The target is the endoribonuclease YbeY from the Patescibacteria group, or possibly one domain of it: MKETLSVINKTKSRIPVLPILRIKNDILGPKYSLSIAYVNEKTSRELNKKWRHKDCPTNVLSFSLSKNSGELILAPSVIKKETKKFNKNFRDLLGFLVIHGMLHLKGMSHSSRMERAEQKNDKKYFGGHRRGHPHDESRRGRV

The starting design is a minibinder of 81 residues: HLTEFDKIDIQVFMLVQRVESKNVTGESLKTKKEILKMAKKLFKLTGELAAKGGKDKKLQKEIRALFSKFESAAYKFIKDN

Computed backbone of the complex, before any changes:
Amino acid sequence: MKETLSVINKTKSRIPVLPILRIKNDILGPKYSLSIAYVNEKTSRELNKKWRHKDCPTNVLSFSLSKNSGELILAPSVIKKETKKFNKNFRDLLGFLVIHGMLHLKGMSHSSRMERAEQKNDKKYFGGHRRGHPHDESRRGRV
Amino acid sequence: HLTEFDKIDIQVFMLVQRVESKNVTGESLKTKKEILKMAKKLFKLTGELAAKGGKDKKLQKEIRALFSKFESAAYKFIKDN
């Protein structure tokens, strides 16, 4: 009953290997209990409607349950549709959204500080050497 | 601003995903079905509580008791399988 990370894939999508436990321990701490579920688009829509009152699918839902526990619900099919918008492949976008969700669970709100934390963790775990690649501009939502 | 009962609802959903993921037979399958039956009842009760504006103290107590039983059984089942 003291498992600190649970990851369940309820979809038919293959989920790339991500260093989720290492990222979780870095952002949230080793004692934080994190549960992640990958769900299909229909389920994402149902949960977003039920708990966020928005009748649409979404890429990630995050729910802080306590100071030391929380849950992420991600929709791989939605995330795959957003790869061009964010100028990231599926693995890198999924990793970015996991980081984003964890920072929200930590209590950060959308701010310059959160954006810097996102960029730092994204570079650390997913950024690799991207010589000449303009991926960072896609995360800001080009107008 | 999630209520206690919103958090229970979310926790039940997530534990159901973990319980459903366990491929089991025999007595463990019977246990799995009992846990999932408790989850279905919990979703019904939290839905009823929400429909009544969240203030029905009898429903609140019933949900807490059933969730405690469900949570304990679900974690034991996940650990054992």

The site on the target combines a stretch of β-strands with an adjoining helix. The strands present the nonpolar side chains of I8, A37, F63, L65 and I73, alongside the polar S6, S35 and E71. The helix supplies T43, L47, K50 and W51, and loops add the charged E3 and K10. The binder lays its first helix across this surface. Its I10, F13 and M14 form a nonpolar middle, while its D9, R18 and E20 make salt bridges with the target's K50, E3 and K10, respectively.

All structures and binding effects described here are predicted by computation, and none has been measured. Each mutant carries one or more swaps in the binder and is compared with the incumbent, the best design up to that point.

The first mutant, R18Y, is predicted to be harmful. The binder's R18 forms a salt bridge with the target's E3, hydrogen-bonds to its S6 and rests against its S6 and I8. Tyrosine keeps the close contact with both strand residues and finds a hydrogen bond to the backbone of S6, but it has no charge to offer E3. The missing salt bridge is the likely cost, and the starting design remains the incumbent.

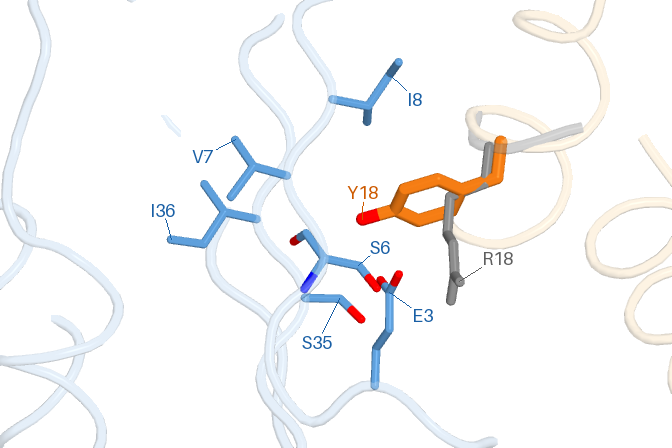
The R18Y swap near the target's E3, S6 and I8, with the old side chain in gray, the new one in orange and target residues in blue. The close-ups each come from a single predicted structure, whose polar contacts are dashed; a bond that most other predictions lack is treated as absent in the text.

M14R, in the middle of the same helix, is also predicted to be harmful. Methionine spreads over the target's S35, I36, A37, E71 and I73. Arginine retains only S35 from that patch and turns to hydrogen-bond with the side chain and backbone of the target's S33. Elsewhere the binder's I10 gains the target's L65, but its Q11 loses L65, its F13 loses T43 and its R18 loses the hydrogen bond to S6. New polar contacts apparently do not repay the loss of a flexible, nonpolar side chain lying across the strands.

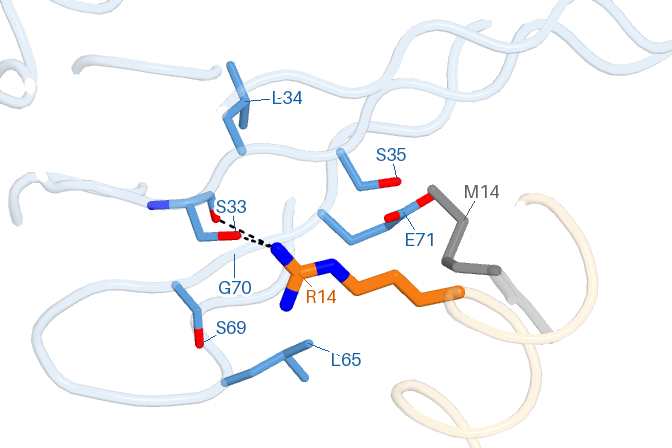
The M14R swap with the target's S33, S35, L65 and E71.

For Q11D, the prediction is a very harmful effect. The binder's Q11 lies against the target's L65, whereas the aspartate mutant cannot be placed on the target with any confidence, so there are no new contacts to inspect. Aspartate is shorter than glutamine and a poorer helix former. It would also bring a negative charge close to a leucine and to the target's E71, and any of these features could contribute.

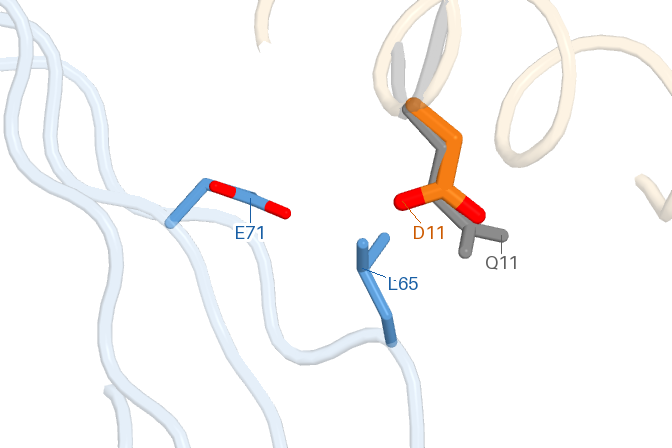
The Q11D swap beside the target's L65 and E71.

At the same position, Q11L is predicted to be helpful. Leucine touches the target's L65 just as glutamine does, and the neighboring binder residue I10 now reaches L65 too. A nonpolar side chain that sits comfortably in a helix plausibly makes a better partner for this leucine than an amide does. The Q11L mutant becomes the incumbent.

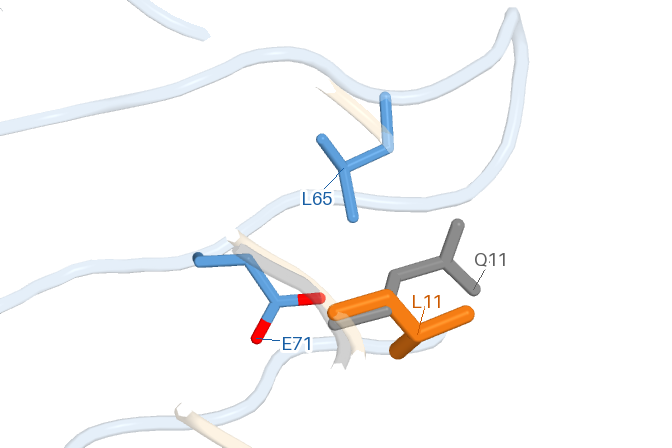
The Q11L swap beside the target's L65 and E71.

L11I exchanges that leucine for its isomer and is predicted to be very harmful. Isoleucine still meets the target's L65, and the binder's K7 even gains a hydrogen bond to the L65 backbone, so the contacts do not explain the result. One possibility is shape: isoleucine branches at the β-carbon, close to the backbone, which restricts how it can sit in a helix. Equal size and similar hydrophobicity do not make two residues interchangeable, and L11 stays.

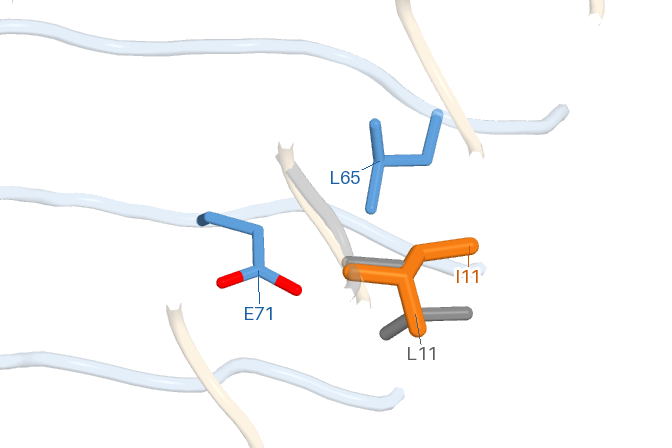
The L11I swap beside the target's L65 and E71.

The triple mutant I10V, F13M and M14T is predicted to be very harmful. In the incumbent, the binder's I10 contacts the target's W51, F63 and L65, its F13 contacts T43, L47, W51 and I73, and its M14 covers the strand patch around A37. With all three replaced, no reliable binding arrangement emerges. Each swap removes bulk from the nonpolar middle of the interface, which may leave it underfilled, but this mutant cannot show how the blame divides.

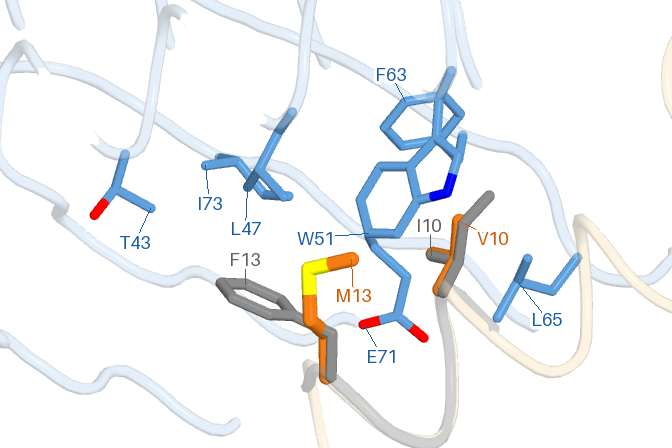
The F13M and I10V swaps, with the mutant laid onto the earlier design's pose, among the target's T43, L47, W51, F63, L65 and I73.

F13I alone is predicted to do great harm. The binder's phenylalanine lies where the target's helix meets its strands, touching T43, L47, W51 and I73. With isoleucine there, the model no longer settles on a trustworthy complex. The position seems to need more than hydrophobicity, probably the reach and flat face of the aromatic ring.

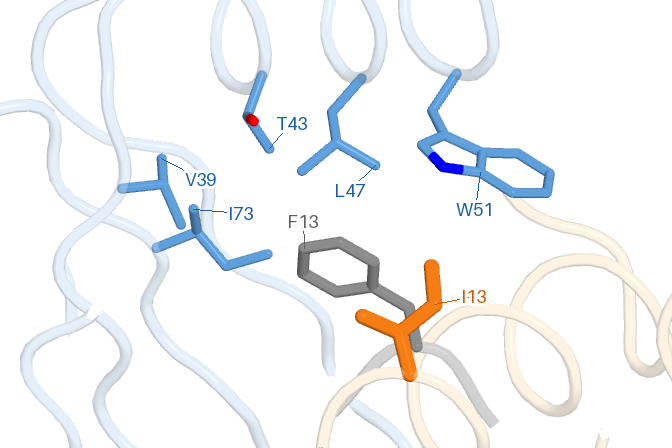
The F13I swap among the target's T43, L47, W51 and I73.

One turn farther along the helix, Q17L is predicted to be helpful. Both glutamine and leucine lie against the target's K10, and the only reported change elsewhere is that the binder's S21 slips away from the target's I8. The contacts therefore offer little explanation. Lysine does carry a long hydrocarbon stem beneath its charge, and leucine may suit that stem better than glutamine. The incumbent now holds both L11 and L17.

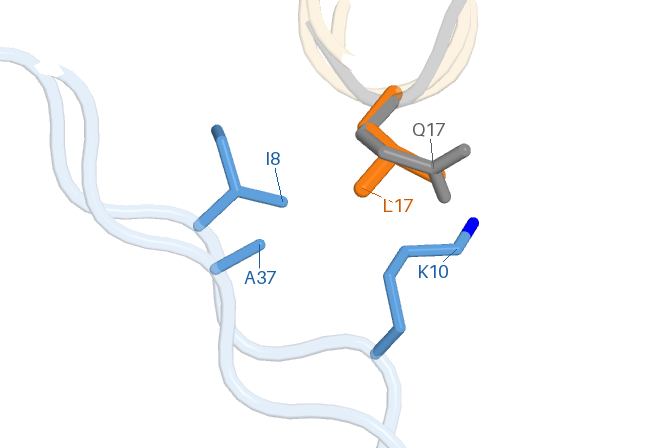
The Q17L swap with the target's I8, K10 and A37.

A very harmful effect is predicted for I10S. The binder's isoleucine bridges the target's W51, F63 and L65, a cluster of large nonpolar side chains, and the serine mutant yields no dependable placement. A small hydroxyl-bearing residue would presumably leave a gap in this cluster, with little nearby to satisfy its hydrogen bonding.

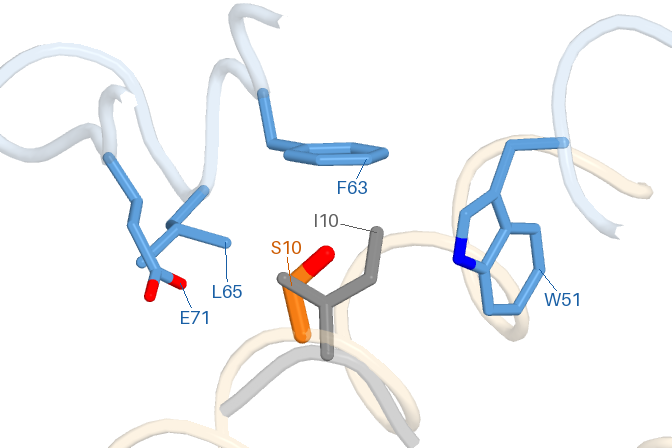
The I10S swap among the target's W51, F63 and L65.

Together, D9L, F13W and S21L are predicted to be very harmful. In the incumbent, the binder's D9 pairs with the target's K50 and hydrogen-bonds to W51, its F13 sits against L47 and W51, and its S21 only grazes I8. The mutant's position on the target is too uncertain to give contacts. Tryptophan may be too large for the space that phenylalanine occupies, but the polar bonds of D9 disappear at the same time, and no single swap can be held responsible.

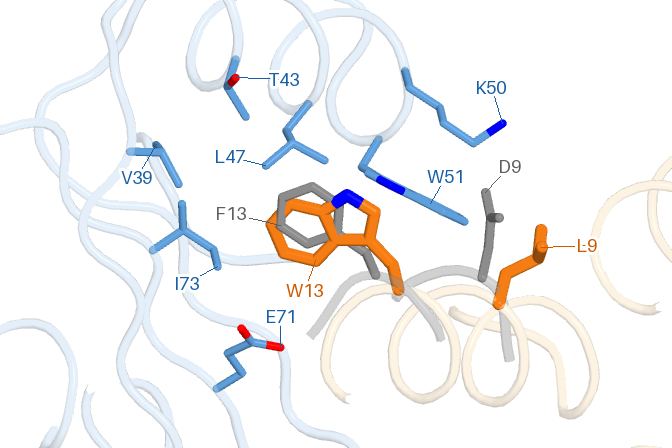
The F13W and D9L swaps near the target's T43, L47, K50, W51 and I73.

The combination of L11Q, L17Q and D56S is predicted to be harmful. The restored glutamines still touch the target's L65 and K10, respectively, but the binder's I10 loses its contact with L65. Binder position 56 lies in a loop and makes no lasting contact with the target as either aspartate or serine. Since this mutant undoes both accepted swaps, its decline agrees with their earlier gains, and the incumbent keeps its leucines.

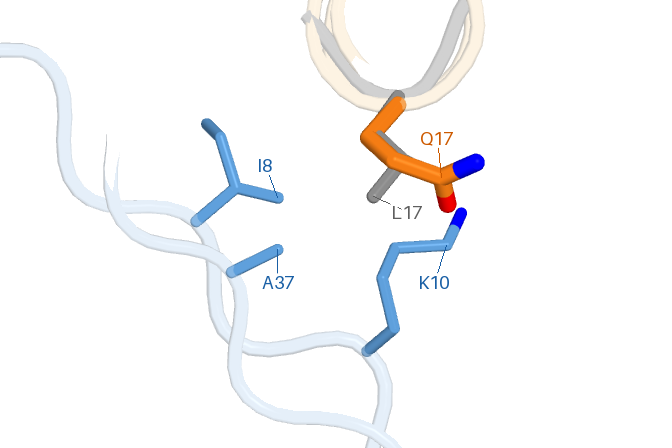
The L17Q swap with the target's I8, K10 and A37.

Made by itself, F13M is predicted to be very harmful. Methionine keeps the target's L47 but loses W51, and the binder shifts on the site. In the new position, the binder's D6 touches W51 and its R18 bonds to the target's E71 and to the backbone of I36. Meanwhile its L2 leaves F63, its D9 loses the hydrogen bond to W51 and its M14 leaves I36. The phenylalanine ring thus appears to help seat the whole helix. This swap may also be enough to account for the earlier triple mutant that contained it.

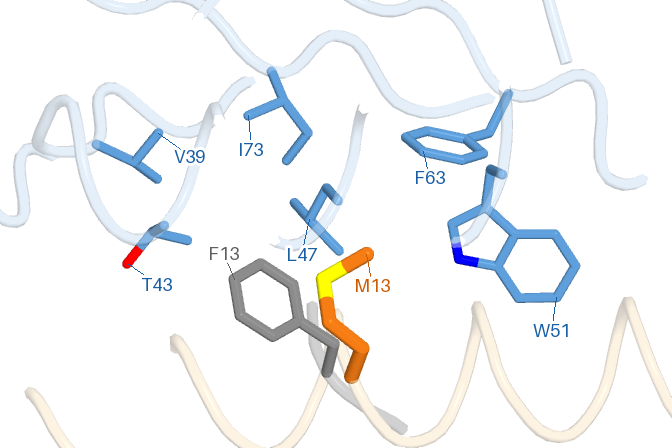
The F13M swap among the target's T43, L47, W51, F63 and I73.

D56S on its own is predicted to be harmless, with no clear gain either. Neither side chain at this binder loop position has a steady partner on the target. The result points to the two glutamines as the source of the decline when D56S accompanied L11Q and L17Q. The incumbent is unchanged.

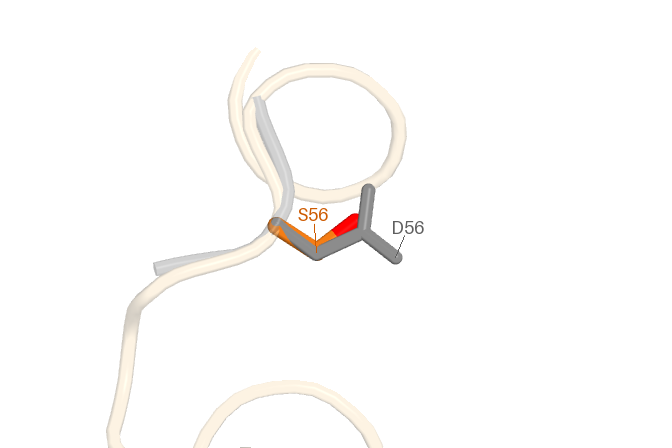
The D56S swap, with no target residue close enough to be drawn.

The prediction for S21E is likewise harmless, leaving the design about where it was. The binder's serine only brushes the target's I8, while the longer glutamate makes fuller contact with it. An added contact at the rim of the interface evidently need not bring a benefit, perhaps because a charged side chain gains little from a nonpolar partner. The swap is not carried forward.

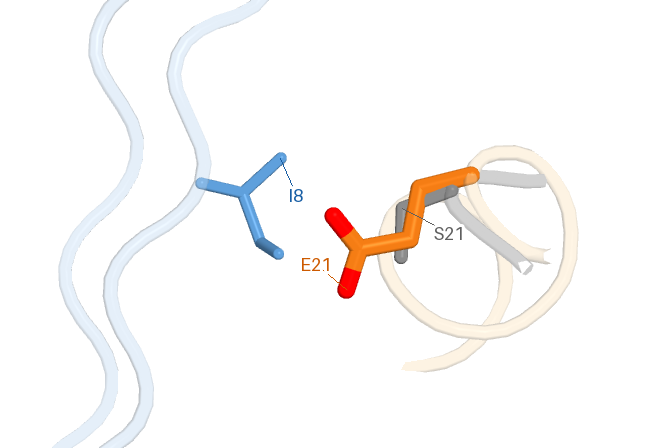
The S21E swap beside the target's I8.

The mutant carrying D9W, L11Q and F70M is predicted to be helpful. At binder position 9, aspartate's salt bridge to the target's K50 and hydrogen bond to W51 give way to a tryptophan lying against L47, K50 and W51. Q11 keeps the contact with the target's L65, and position 70, in the binder's third helix, has no steady target contact before or after. The binder's L2 moves from F63 to the target's W51 and V143, and its D6 gains W51, while its F13 loses W51 and its M14 loses I36.

The broad indole ring against the target's helix is the most plausible source of the gain, particularly as glutamine was earlier less favorable than leucine at position 11. No mutant isolates D9W, however, so this remains an inference. All three swaps pass into the new incumbent, which also retains L17.

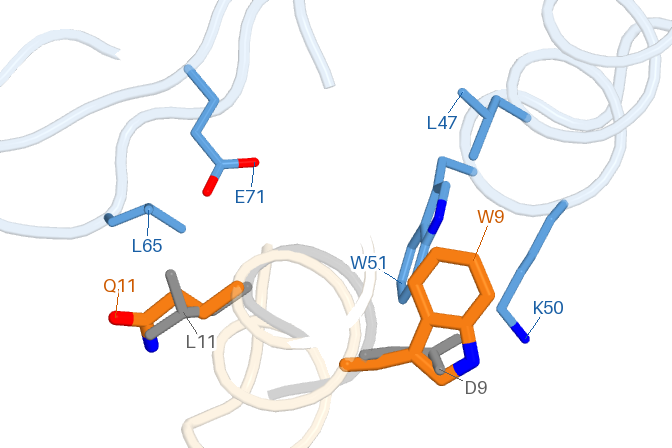
The D9W and L11Q swaps with the target's L47, K50, W51, L65 and E71.

D6M, one turn before the new tryptophan, is predicted to be harmful. Aspartate and methionine both touch the target's W51. The binder's M14 gains the target's I36 and I73, but its I10 loses L65. These mixed changes give no clear cause, although the I10 contact with L65 also came and went with the outcome in Q11L and in the mutant that reversed it. A more hydrophobic residue beside W51 is not automatically an improvement, and D6 stays.

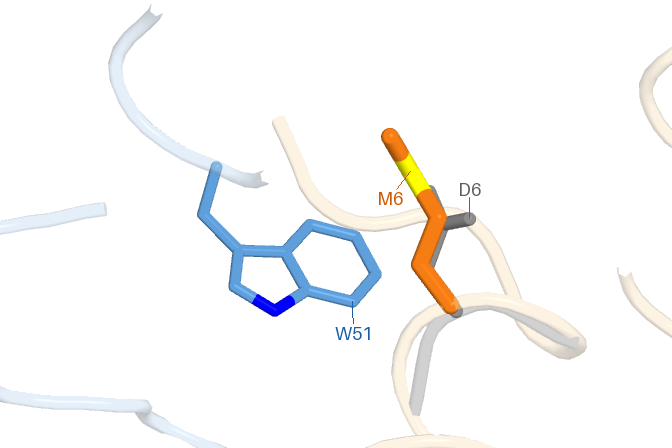
The D6M swap beside the target's W51.

L2R, D6S and I10L in combination are predicted to be harmful. In the binder's N-terminal loop, arginine gives up the contacts that leucine makes with the target's W51 and V143 and touches F63 instead. The binder's S6 still meets W51, and its L10 keeps W51, F63 and L65. The visible change is at position 2, but a subtler misfit at either of the other positions could matter as much.

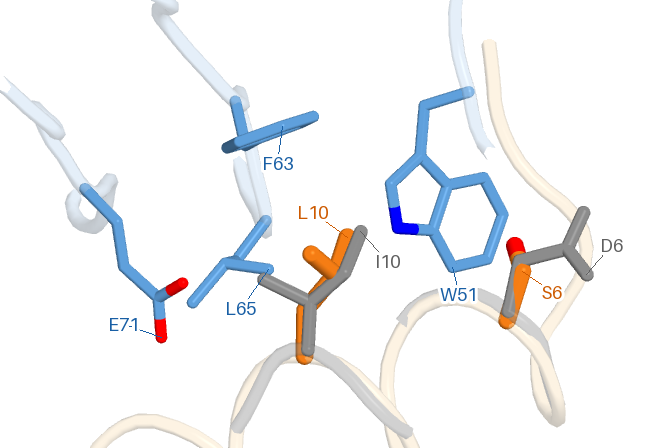
The I10L and D6S swaps near the target's W51, F63 and L65.

I10R is predicted to be very harmful. Where the binder's isoleucine nestles among the target's W51, F63 and L65, arginine leaves the model without a credible docking. Serine is too small to test whether bulk alone would do, but arginine is long and fares similarly. The common problem is probably a polar group in a nonpolar pocket.

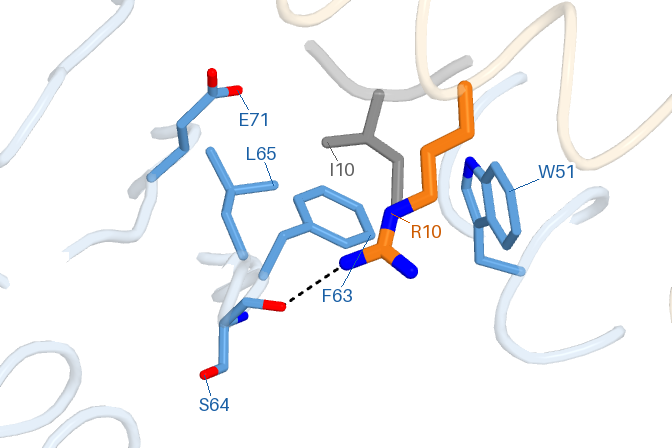
The I10R swap among the target's W51, F63, L65 and E71.

With L2M, I10V and E20D, the predicted effect is harmless but brings no advance. The binder's M2 keeps the target's W51 and V143 and adds F63. Its V10 holds W51 and F63 but falls short of L65, and its D20 preserves the salt bridge to the target's K10. Each swap conserves the chemistry of its position, though small gains and losses could be canceling. Valine is tolerable at position 10 in this setting, and the incumbent stands.

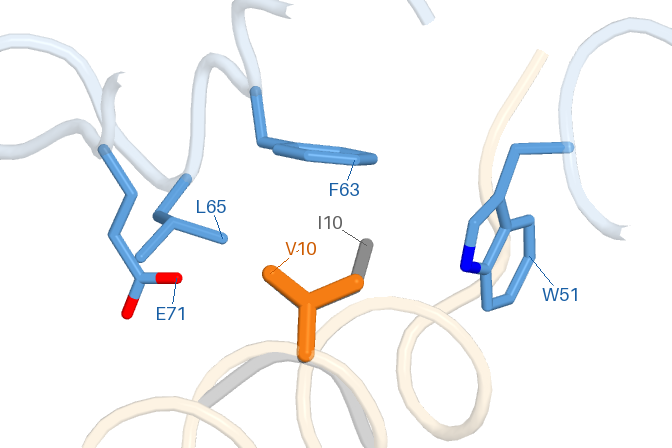
The I10V swap among the target's W51, F63 and L65.

The best design overall carries D9W, Q17L and F70M, with position 11 back at its original glutamine. It is predicted to be a large improvement on the start, and its interface is modelled with confidence.

Its sequence is: HLTEFDKIWIQVFMLVLRVESKNVTGESLKTKKEILKMAKKLFKLTGELAAKGGKDKKLQKEIRALFSKMESAAYKFIKDN

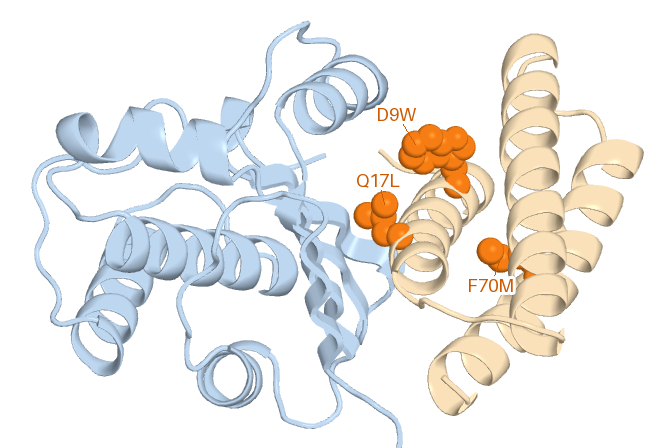
The whole final complex, with the target in pale blue, the binder in pale orange and the side chains that differ from the start as orange spheres.

For this target, the predictions favor a binder helix with a well-fitted nonpolar middle. Binder position 13 does best with phenylalanine against the target's T43 and L47, and neither isoleucine nor methionine replaces it. Position 10 needs an aliphatic side chain, such as isoleucine, among the target's W51, F63 and L65. Methionine at position 14 covers the strands around the target's A37. Around this core, the predictions favor leucine at position 17 against the target's K10 and, less certainly, tryptophan at position 9 against L47, K50 and W51. Position 11 accepts glutamine or leucine beside the target's L65, with leucine preferred in the only direct comparison.

At the edges, the favored design keeps arginine at binder position 18 for the target's E3 and S6, an acidic residue at position 20 for its K10, aspartate at position 6 and a nonpolar residue at position 2 near its W51. The changes to avoid are polar or charged side chains at position 10, arginine at 14, aspartate or isoleucine at 11, and loss of the ring at 13 or the positive charge at 18.